# Reshaping a nanobody interface against a DUF6894 protein

The target is a DUF6894 domain-containing protein from Microvirga.

Target sequence: MPRFYFDVRDGAKFMPDDAGVELDSLEAAQRVAAEAAAEAAAKIGQDCLLQDDAQDVRVEVRNEHRQRVLTVTVSLEIHRVEPPPCA

Starting nanobody, numbered sequentially along the chain: QVQLVESGGGLVQAGGSLRLSCAASESISSFAVMGWFRQAPGPEREFVATIFIRSGGAYYRNSVKGRFTISRDNAKNTVYLQMNNMKPEDTAVYYCAAGDFFIFSSPSGFDYWGQGTQVTVSS

Here is the predicted structure of the unmutated complex.
């Protein structure tokens, strides 16, 4: 049963996964990483509003040899729209 | 101060069932993840099951898939682990854990821990 490690980066904060979880396949690991990234993005949207106009969360998946095999990134960007000039 | 209190542990025969409860001292909706870890004799707590509190998405150690179910009750500030078809290898101290970050399978990603409840499965 292959083991995968799910490291999380949130701005300057990095939390390595030093235990990992056994999953049936890389496809299963991709689904787990995508859900974890989506959950992190949802919490950022609920909590963080106004220190930066952009914020990233990244889940980096490593295989049982500790090699990075995929990354899921979710970004929040705030672009304030000015009224268009009269033409 | 966050406190997590486990209950429901005990002695069960192989093939039997137990339900663990973890009551939190504050709203569980404030956490990103909650879950169950277990420790048999040895230095490391191993992942059993975790749940993302917002979505209800649940993840399991492969050896317990199909036998264990994690669930949450936000109104009671409680997370449950239903353990069916138990085996002697499930014998361990079970710990409830909660975290504010999105590591879901490693003990290092969890900020709050209960004191543990003993589960013993006899053959």
């Amino acid at each position: 049963m292959p083991r995968f490690y799910f490291d999380v980066r949130d701005g300057a904060k990095f939390m390595p996964d030093d235990a990992g979880v056994e999953l049936d396949s890389l496809e299963a690991a991709q689904r787990v990483a995508a859900e974890a990234a989506a959950e992190a993005a949802a919490k950022i949207g609920q909590d963080c509003l106004l220190q930066d106009d952009a914020q990233d969360v990244r889940v980096e998946v490593r295989n049982e040899h500790r090699q990075r095999v995929l990354t899921v990134t979710v970004s929040l960007e705030i672009h304030r729209v000015e009224p268009p000039p009269c033409a | 101060q966050v406190q997590l209190v486990e209950s429901g542990g005990g002695l069960v025969q192989a093939g039997g069932s137990l339900r663990l409860s973890c009551a939190a001292s504050e709203s569980i909706s404030s956490f990103a993840v909650m879950g169950w870890f277990r420790q048999a004799p040895g230095p490391e707590r191993e992942f059993v099951a975790t749940i993302f509190i917002r979505s209800g998405g649940a993840y399991y150690r492969n050896s317990v898939k199909g036998r264990f179910t994690i669930s949450r009750d936000n109104a009671k500030n409680t997370v449950y682990l239903q353990m069916n078809n138990m085996k002697p290898e499930d014998t361990a101290v079970y710990y409830c854990a909660a975290g504010d970050f999105f590591i879901f399978s490693s003990p290092s990603g969890f900020d709050y821990w209960g004191q543990g409840t003993q589960v013993t499965v006899s053959s």

All structures and binding effects here are computed estimates that only experiments could confirm.

## Step 1: F52D

The starting nanobody is our first template, the design each swap is compared with until a better one replaces it. In its CDR2, F52 lies against the target's helical residues E35, A36 and E39. For the F52D variant, we'd expect binding to be much weaker than the template's. No reliable bound arrangement emerges, probably because a negative charge now stands between glutamates where a ring supplied nonpolar contact. F52 stays.

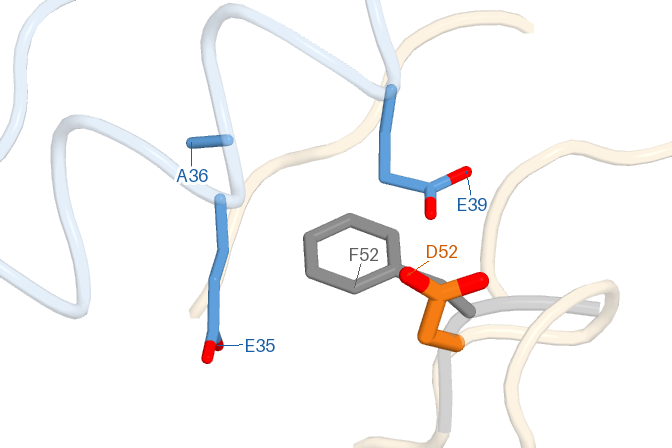
F52D beside target E35, A36 and E39, with the old side chain gray, the new one orange and target residues blue. Dashes in these pictures mark polar contacts in a single prediction; the text follows the consensus of the predictions, so the two can differ.

## Step 2: S30K and D100E

S30 in CDR1 and D100 in CDR3 only graze the target's K43. When you put S30K and D100E into the binder, predicted affinity holds about steady. K30 hydrogen-bonds to K43 through its backbone, E100 finds no lasting partner, and binder S105 loses its hydrogen bond to target D17. These small changes may offset each other. Neither swap is kept.

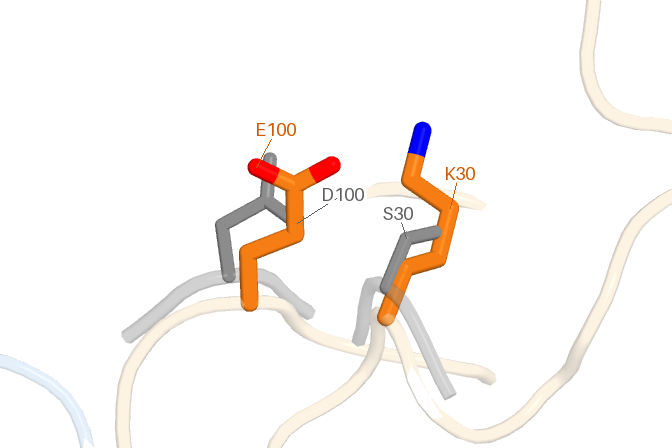
S30K and D100E, with no target residue near enough to be drawn.

## Step 3: F102V

F102 in CDR3 rests on the target helix at E39, A40 and K43. With the template as the baseline, F102V raises predicted affinity greatly. Valine leaves K43, retains E39 and A40, and reaches target A36 and the strand residue V8. The backbones of binder I53 and R54 gain hydrogen bonds to E39, and that of S29 to target Q46. A compact hydrophobe seems to fit between helix and strand, letting neighboring loops settle. This variant becomes the template.

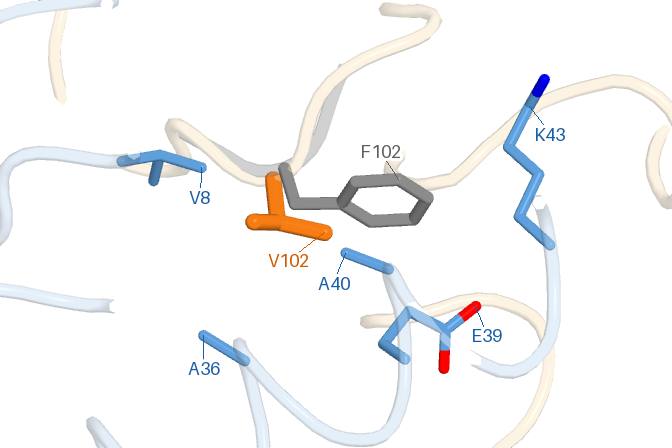
F102V with target V8, A36, E39, A40 and K43.

## Step 4: A32R

The binder's A32, in CDR1, sits against target K43. A32R likely disfavors complex formation, and strongly. Arginine still touches K43 and hydrogen-bonds to the backbone of target E39, but the backbone bonds gained in step 3 disappear. A long, positive side chain beside a lysine may push the loops out of position. Alanine is retained.

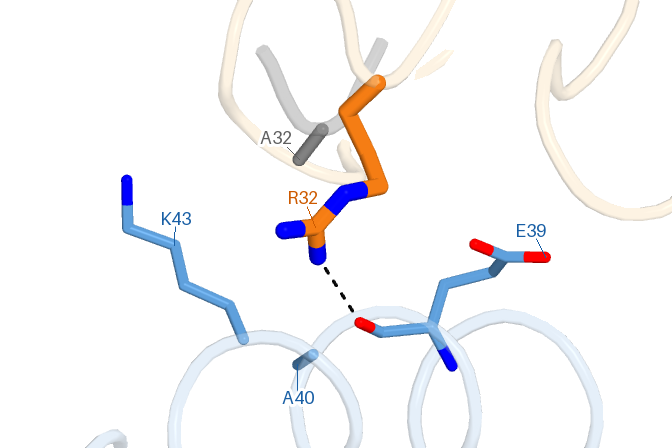
A32R with target E39, A40 and K43.

## Step 5: I53R and S106P

I53 in CDR2 hydrogen-bonds to target E39 through its backbone, while S106 in CDR3 hydrogen-bonds to target D18. For the I53R and S106P variant, we'd expect binding to be far weaker than the template's. R53 forms a salt bridge with E39 while binder R54 loses its own, suggesting competition. P106, lacking a hydroxyl, gives up the D18 bond and leans on target D17. Either swap could be responsible, and both are dropped.

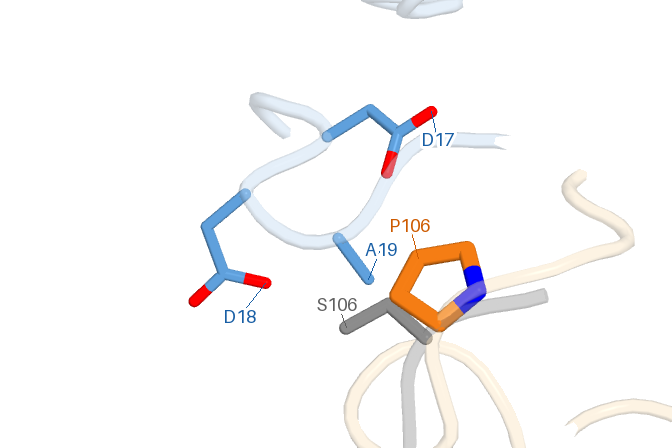
S106P with target D17, D18 and A19.

## Step 6: R54S

R54 in CDR2 stretches across target E39, A42 and K43, with a salt bridge to E39 and a hydrogen bond to Q46. When you put R54S into the binder, predicted affinity falls. Serine hydrogen-bonds to E39 and keeps the backbone bond to it, but apparently cannot replace arginine's charge and reach. The template is unchanged.

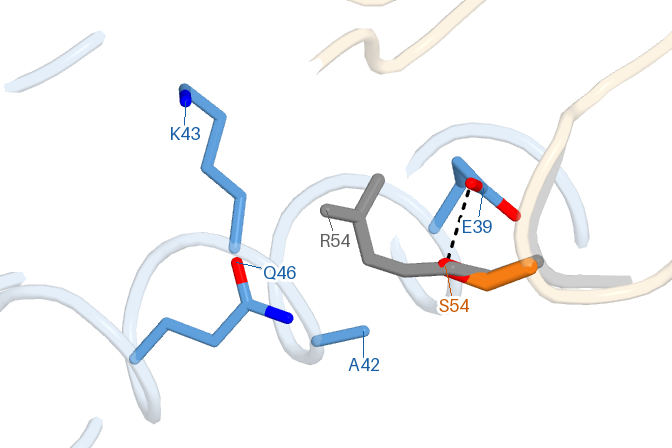
R54S with target E39, A42, K43 and Q46.

## Step 7: F52L

Binder F52 still covers target E35, A36 and E39. With the template as the baseline, F52L keeps predicted affinity at about the same level. Leucine contacts E35 and E39, and binder F104 picks up A36, although binder S55 and G57 let go of E35. An aromatic ring therefore seems dispensable here. With no clear gain, F52 remains.

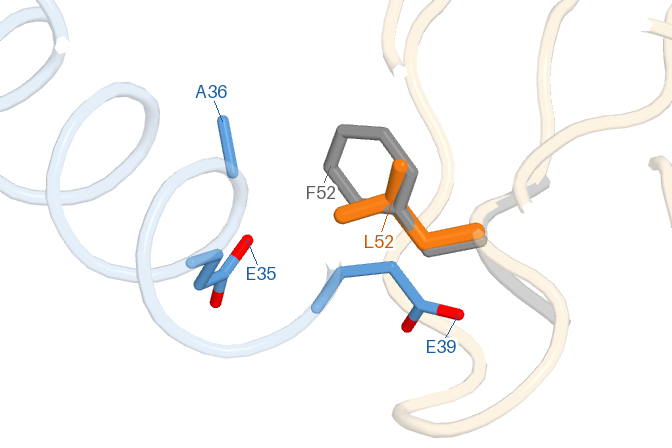
F52L with target E35, A36 and E39.

## Step 8: G109D

G109 in CDR3 only brushes target M15. G109D likely disfavors complex formation by a wide margin. The aspartate lands near target D17, and binder S106 loses its hydrogen bond to target D18. Repulsion from this acidic loop is the probable cause, and the swap is discarded.

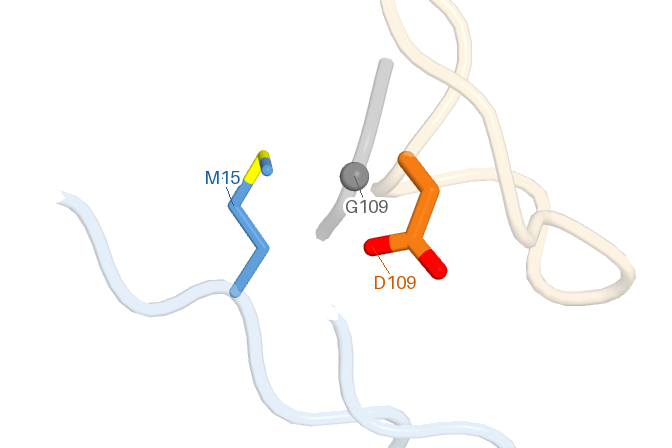
G109D beside target M15.

## Step 9: R54G

Binder R54 engages the target helix from E39 to Q46. For the R54G variant, we'd expect binding to be weaker than the template's. Glycine preserves only the backbone bond to E39, and binder A32 loses contact with target K43, as it does with serine at 54. Both results suggest that the arginine side chain adds something its backbone cannot. R54 stays.

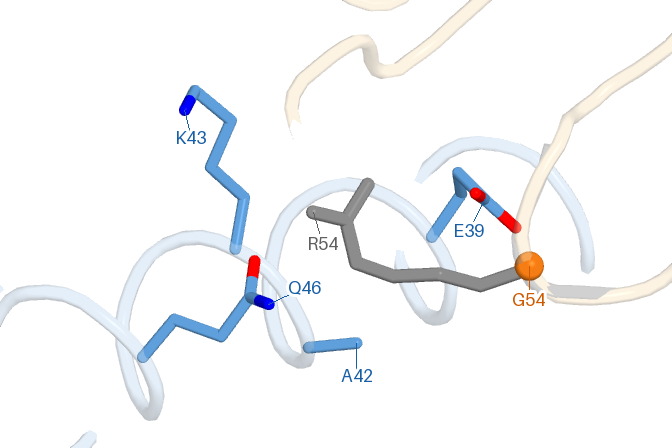
R54G with target E39, A42, K43 and Q46.

## Step 10: F52I

This swap places isoleucine where binder F52 meets target E35, A36 and E39. When you put F52I into the binder, predicted affinity falls sharply. The modelled complex has no dependable arrangement, so contacts cannot explain the result. Since leucine is tolerated, shape may matter: isoleucine branches right beside the backbone, whereas leucine and phenylalanine branch farther out. The template keeps F52.

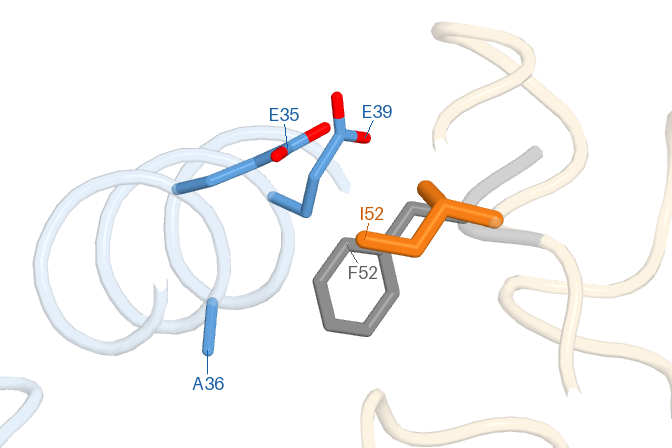
F52I with target E35, A36 and E39.

## Step 11: V102D

Binder V102 nestles among target V8, A36, E39 and A40. With the template as the baseline, V102D lowers predicted affinity severely. No convincing binding mode is found. Aspartate would presumably have to shed water to enter a mostly nonpolar site, only to meet the like charge of E39. Valine stays.

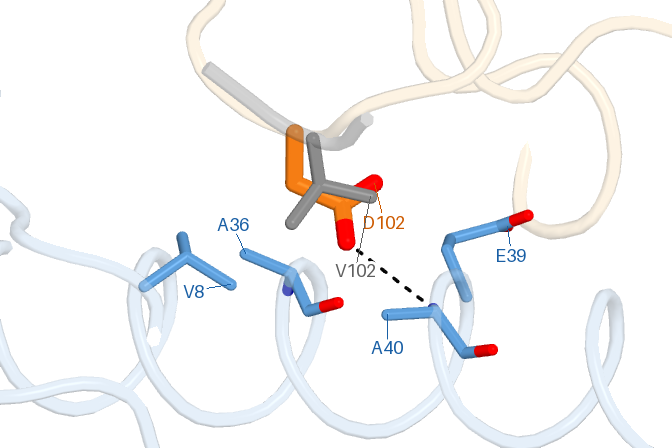
V102D with target V8, A36, E39 and A40.

## Step 12: G109Y

Binder G109, having no side chain, makes scant contact with target M15. G109Y likely favors complex formation. Tyrosine lies against target M15 and P16 and hydrogen-bonds to the P16 backbone. It appears to cover unused nonpolar surface without the charge that aspartate brings, outweighing the contacts that binder S55 and G57 lose with target E35. This variant is the new template.

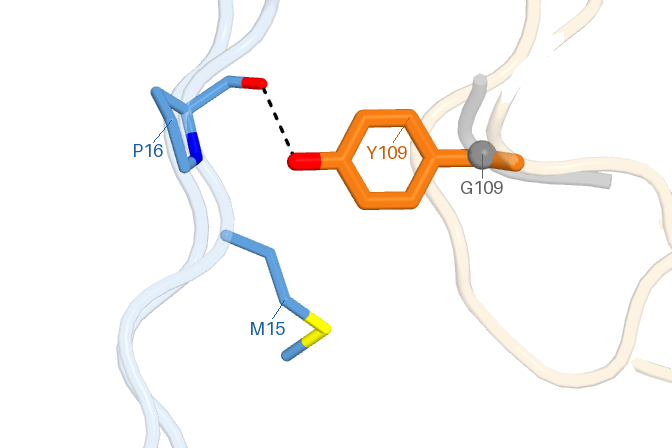
G109Y with target M15 and P16.

## Step 13: S29L and G57A

S29 in CDR1 hydrogen-bonds to target Q46 through its backbone, and G57 in CDR2 now only skims target E35. For the S29L and G57A variant, we'd expect binding to be stronger than the template's. L29 hardly reaches Q46, A57 presses against E35, and binder S55 gains a hydrogen bond to target E39. A snugger CDR2 is a plausible reason, but the swaps' effects cannot be separated. Both enter the template.

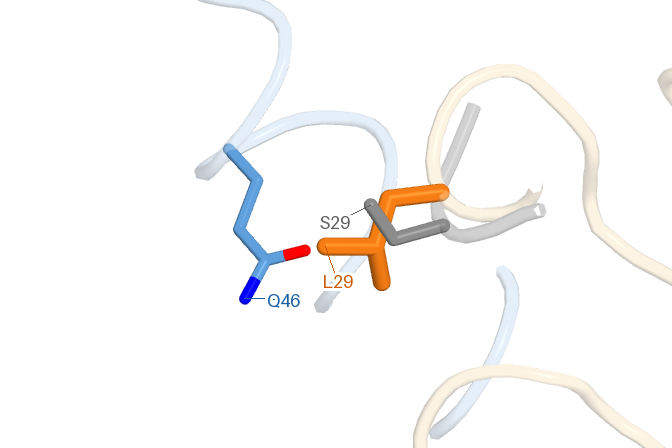
S29L beside target Q46.

## Step 14: V102F

This swap restores the original phenylalanine where binder V102 touches target V8, A36, E39 and A40. When you put V102F into the binder, predicted affinity falls steeply. The ring contacts V8, E39, A40 and K43 but misses A36, and binder I103 loses target M15. As in step 3, the site seems to suit the smaller hydrophobe. V102 is retained.

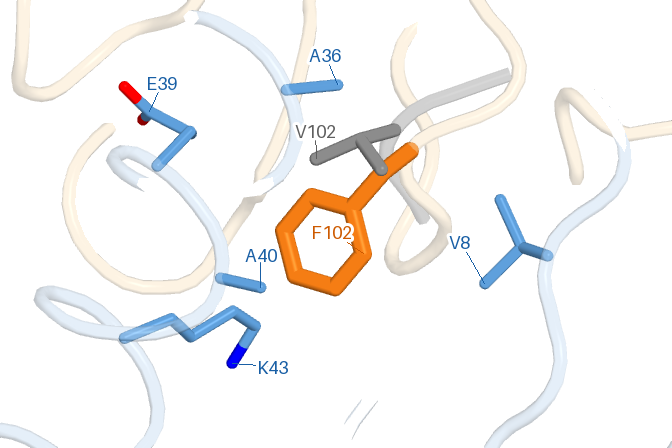
V102F with target V8, A36, E39, A40 and K43.

## Step 15: S30N and Y109T

Binder S30 lies at the fringe of target K43, while Y109 covers target M15 and P16 and bonds to the P16 backbone. With the template as the baseline, S30N with Y109T lowers predicted affinity. N30 remains peripheral, and T109 scarcely reaches M15. Losing the tyrosine's contacts is the likelier cause, consistent with step 12, though S30N may contribute. Neither swap is kept.

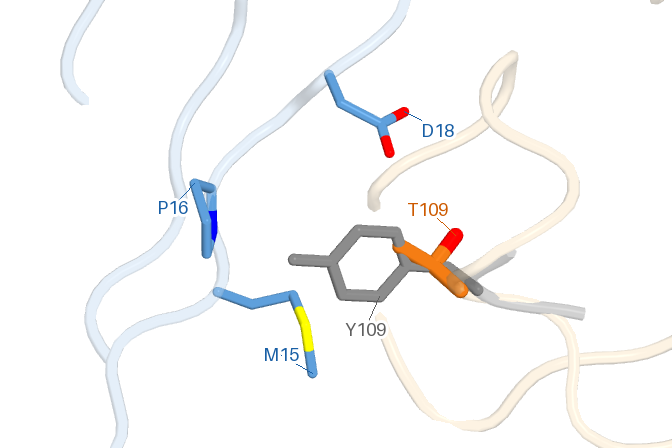
Y109T with target M15, P16 and D18.

## Step 16: A57R

Binder A57 rests against target E35. A57R likely disfavors complex formation. Arginine forms a salt bridge with E35, yet binder V102 and I103 both lose target V8, and R54 lies less closely against target E39. The larger residue may shift the binder, trading nonpolar contact for a charge pair. A57 stays.

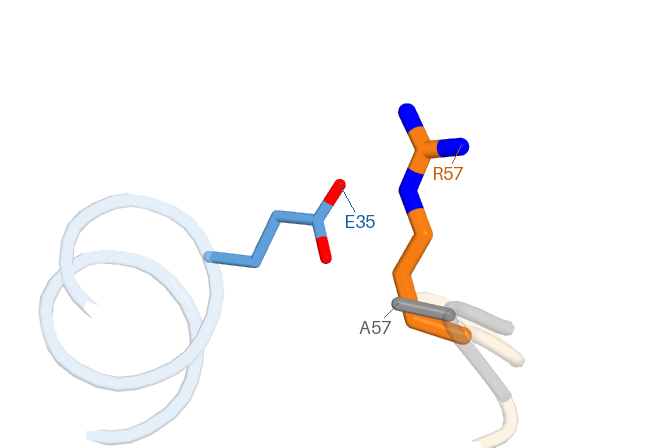
A57R beside target E35.

## Step 17: S105G

S105 in CDR3 hydrogen-bonds to the backbone of target G20. For the S105G variant, we'd expect binding to be much weaker than the template's. Glycine loses that bond and only grazes target A19, while binder V102 and I103 slip away from target V8. Removing the hydroxyl and adding flexibility probably loosens the loop. Serine remains.

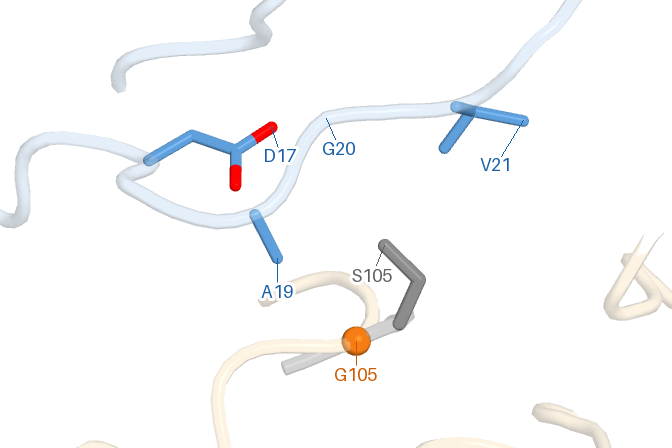
S105G with target D17, A19, G20 and V21.

## Step 18: F31I and I103V

F31 in CDR1 makes only glancing contact with target K43, whereas I103 in CDR3 lies against target V8, M15 and D17. When you put F31I and I103V into the binder, predicted affinity falls markedly. I31 stays peripheral, and V103 retains only a faint contact with M15. Binder V102 also loses V8, and S108 its hydrogen bond to target D18. Valine may be too short here, although F31I could share responsibility. Both are dropped.

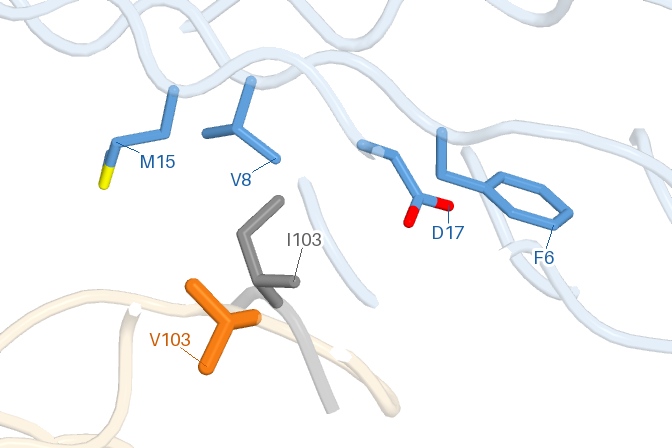
I103V with target F6, V8, M15 and D17.

## The resulting design

The best design is the template from step 13, carrying S29L, G57A, F102V and G109Y. Its interface is modelled with confidence, and its predicted binding is far stronger than the starting nanobody's.

Final sequence: QVQLVESGGGLVQAGGSLRLSCAASESILSFAVMGWFRQAPGPEREFVATIFIRSGAAYYRNSVKGRFTISRDNAKNTVYLQMNNMKPEDTAVYYCAAGDFVIFSSPSYFDYWGQGTQVTVSS

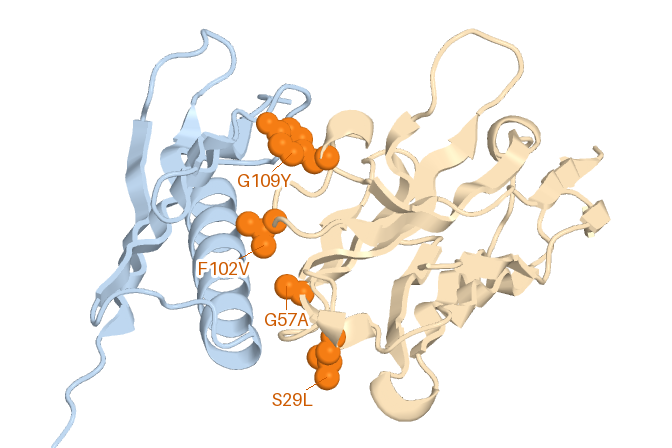
The final complex, with the target pale blue, the binder pale orange and side chains that differ from the start as orange spheres.

## What this target wants from a binder

The predictions favor a CDR3 with closely fitted hydrophobes. Compact valine at binder position 102 sits between target V8 and the helix, and I103 spans target V8 and M15. Tyrosine at 109 covers target M15 and P16. Binder F101 and F104, never varied, add contacts with target K13 and M15 and with F6, V21 and V32, respectively. Serines at binder 105, 106 and 108 supply hydrogen bonds to the target loop at G20 and D18, with the clearest evidence for S105.

Along the target helix, the predictions favor phenylalanine or leucine at binder 52, arginine at 54 to reach from E39 to Q46, and alanine over arginine at 32 and 57. They disfavor aspartate at binder 52, 102 and 109, all near acidic target residues, as well as isoleucine at 52 and phenylalanine at 102. Although this face of the target is acidic, added positive charge brings no predicted gain in these steps, and a new salt bridge is worth having only if the surrounding fit survives.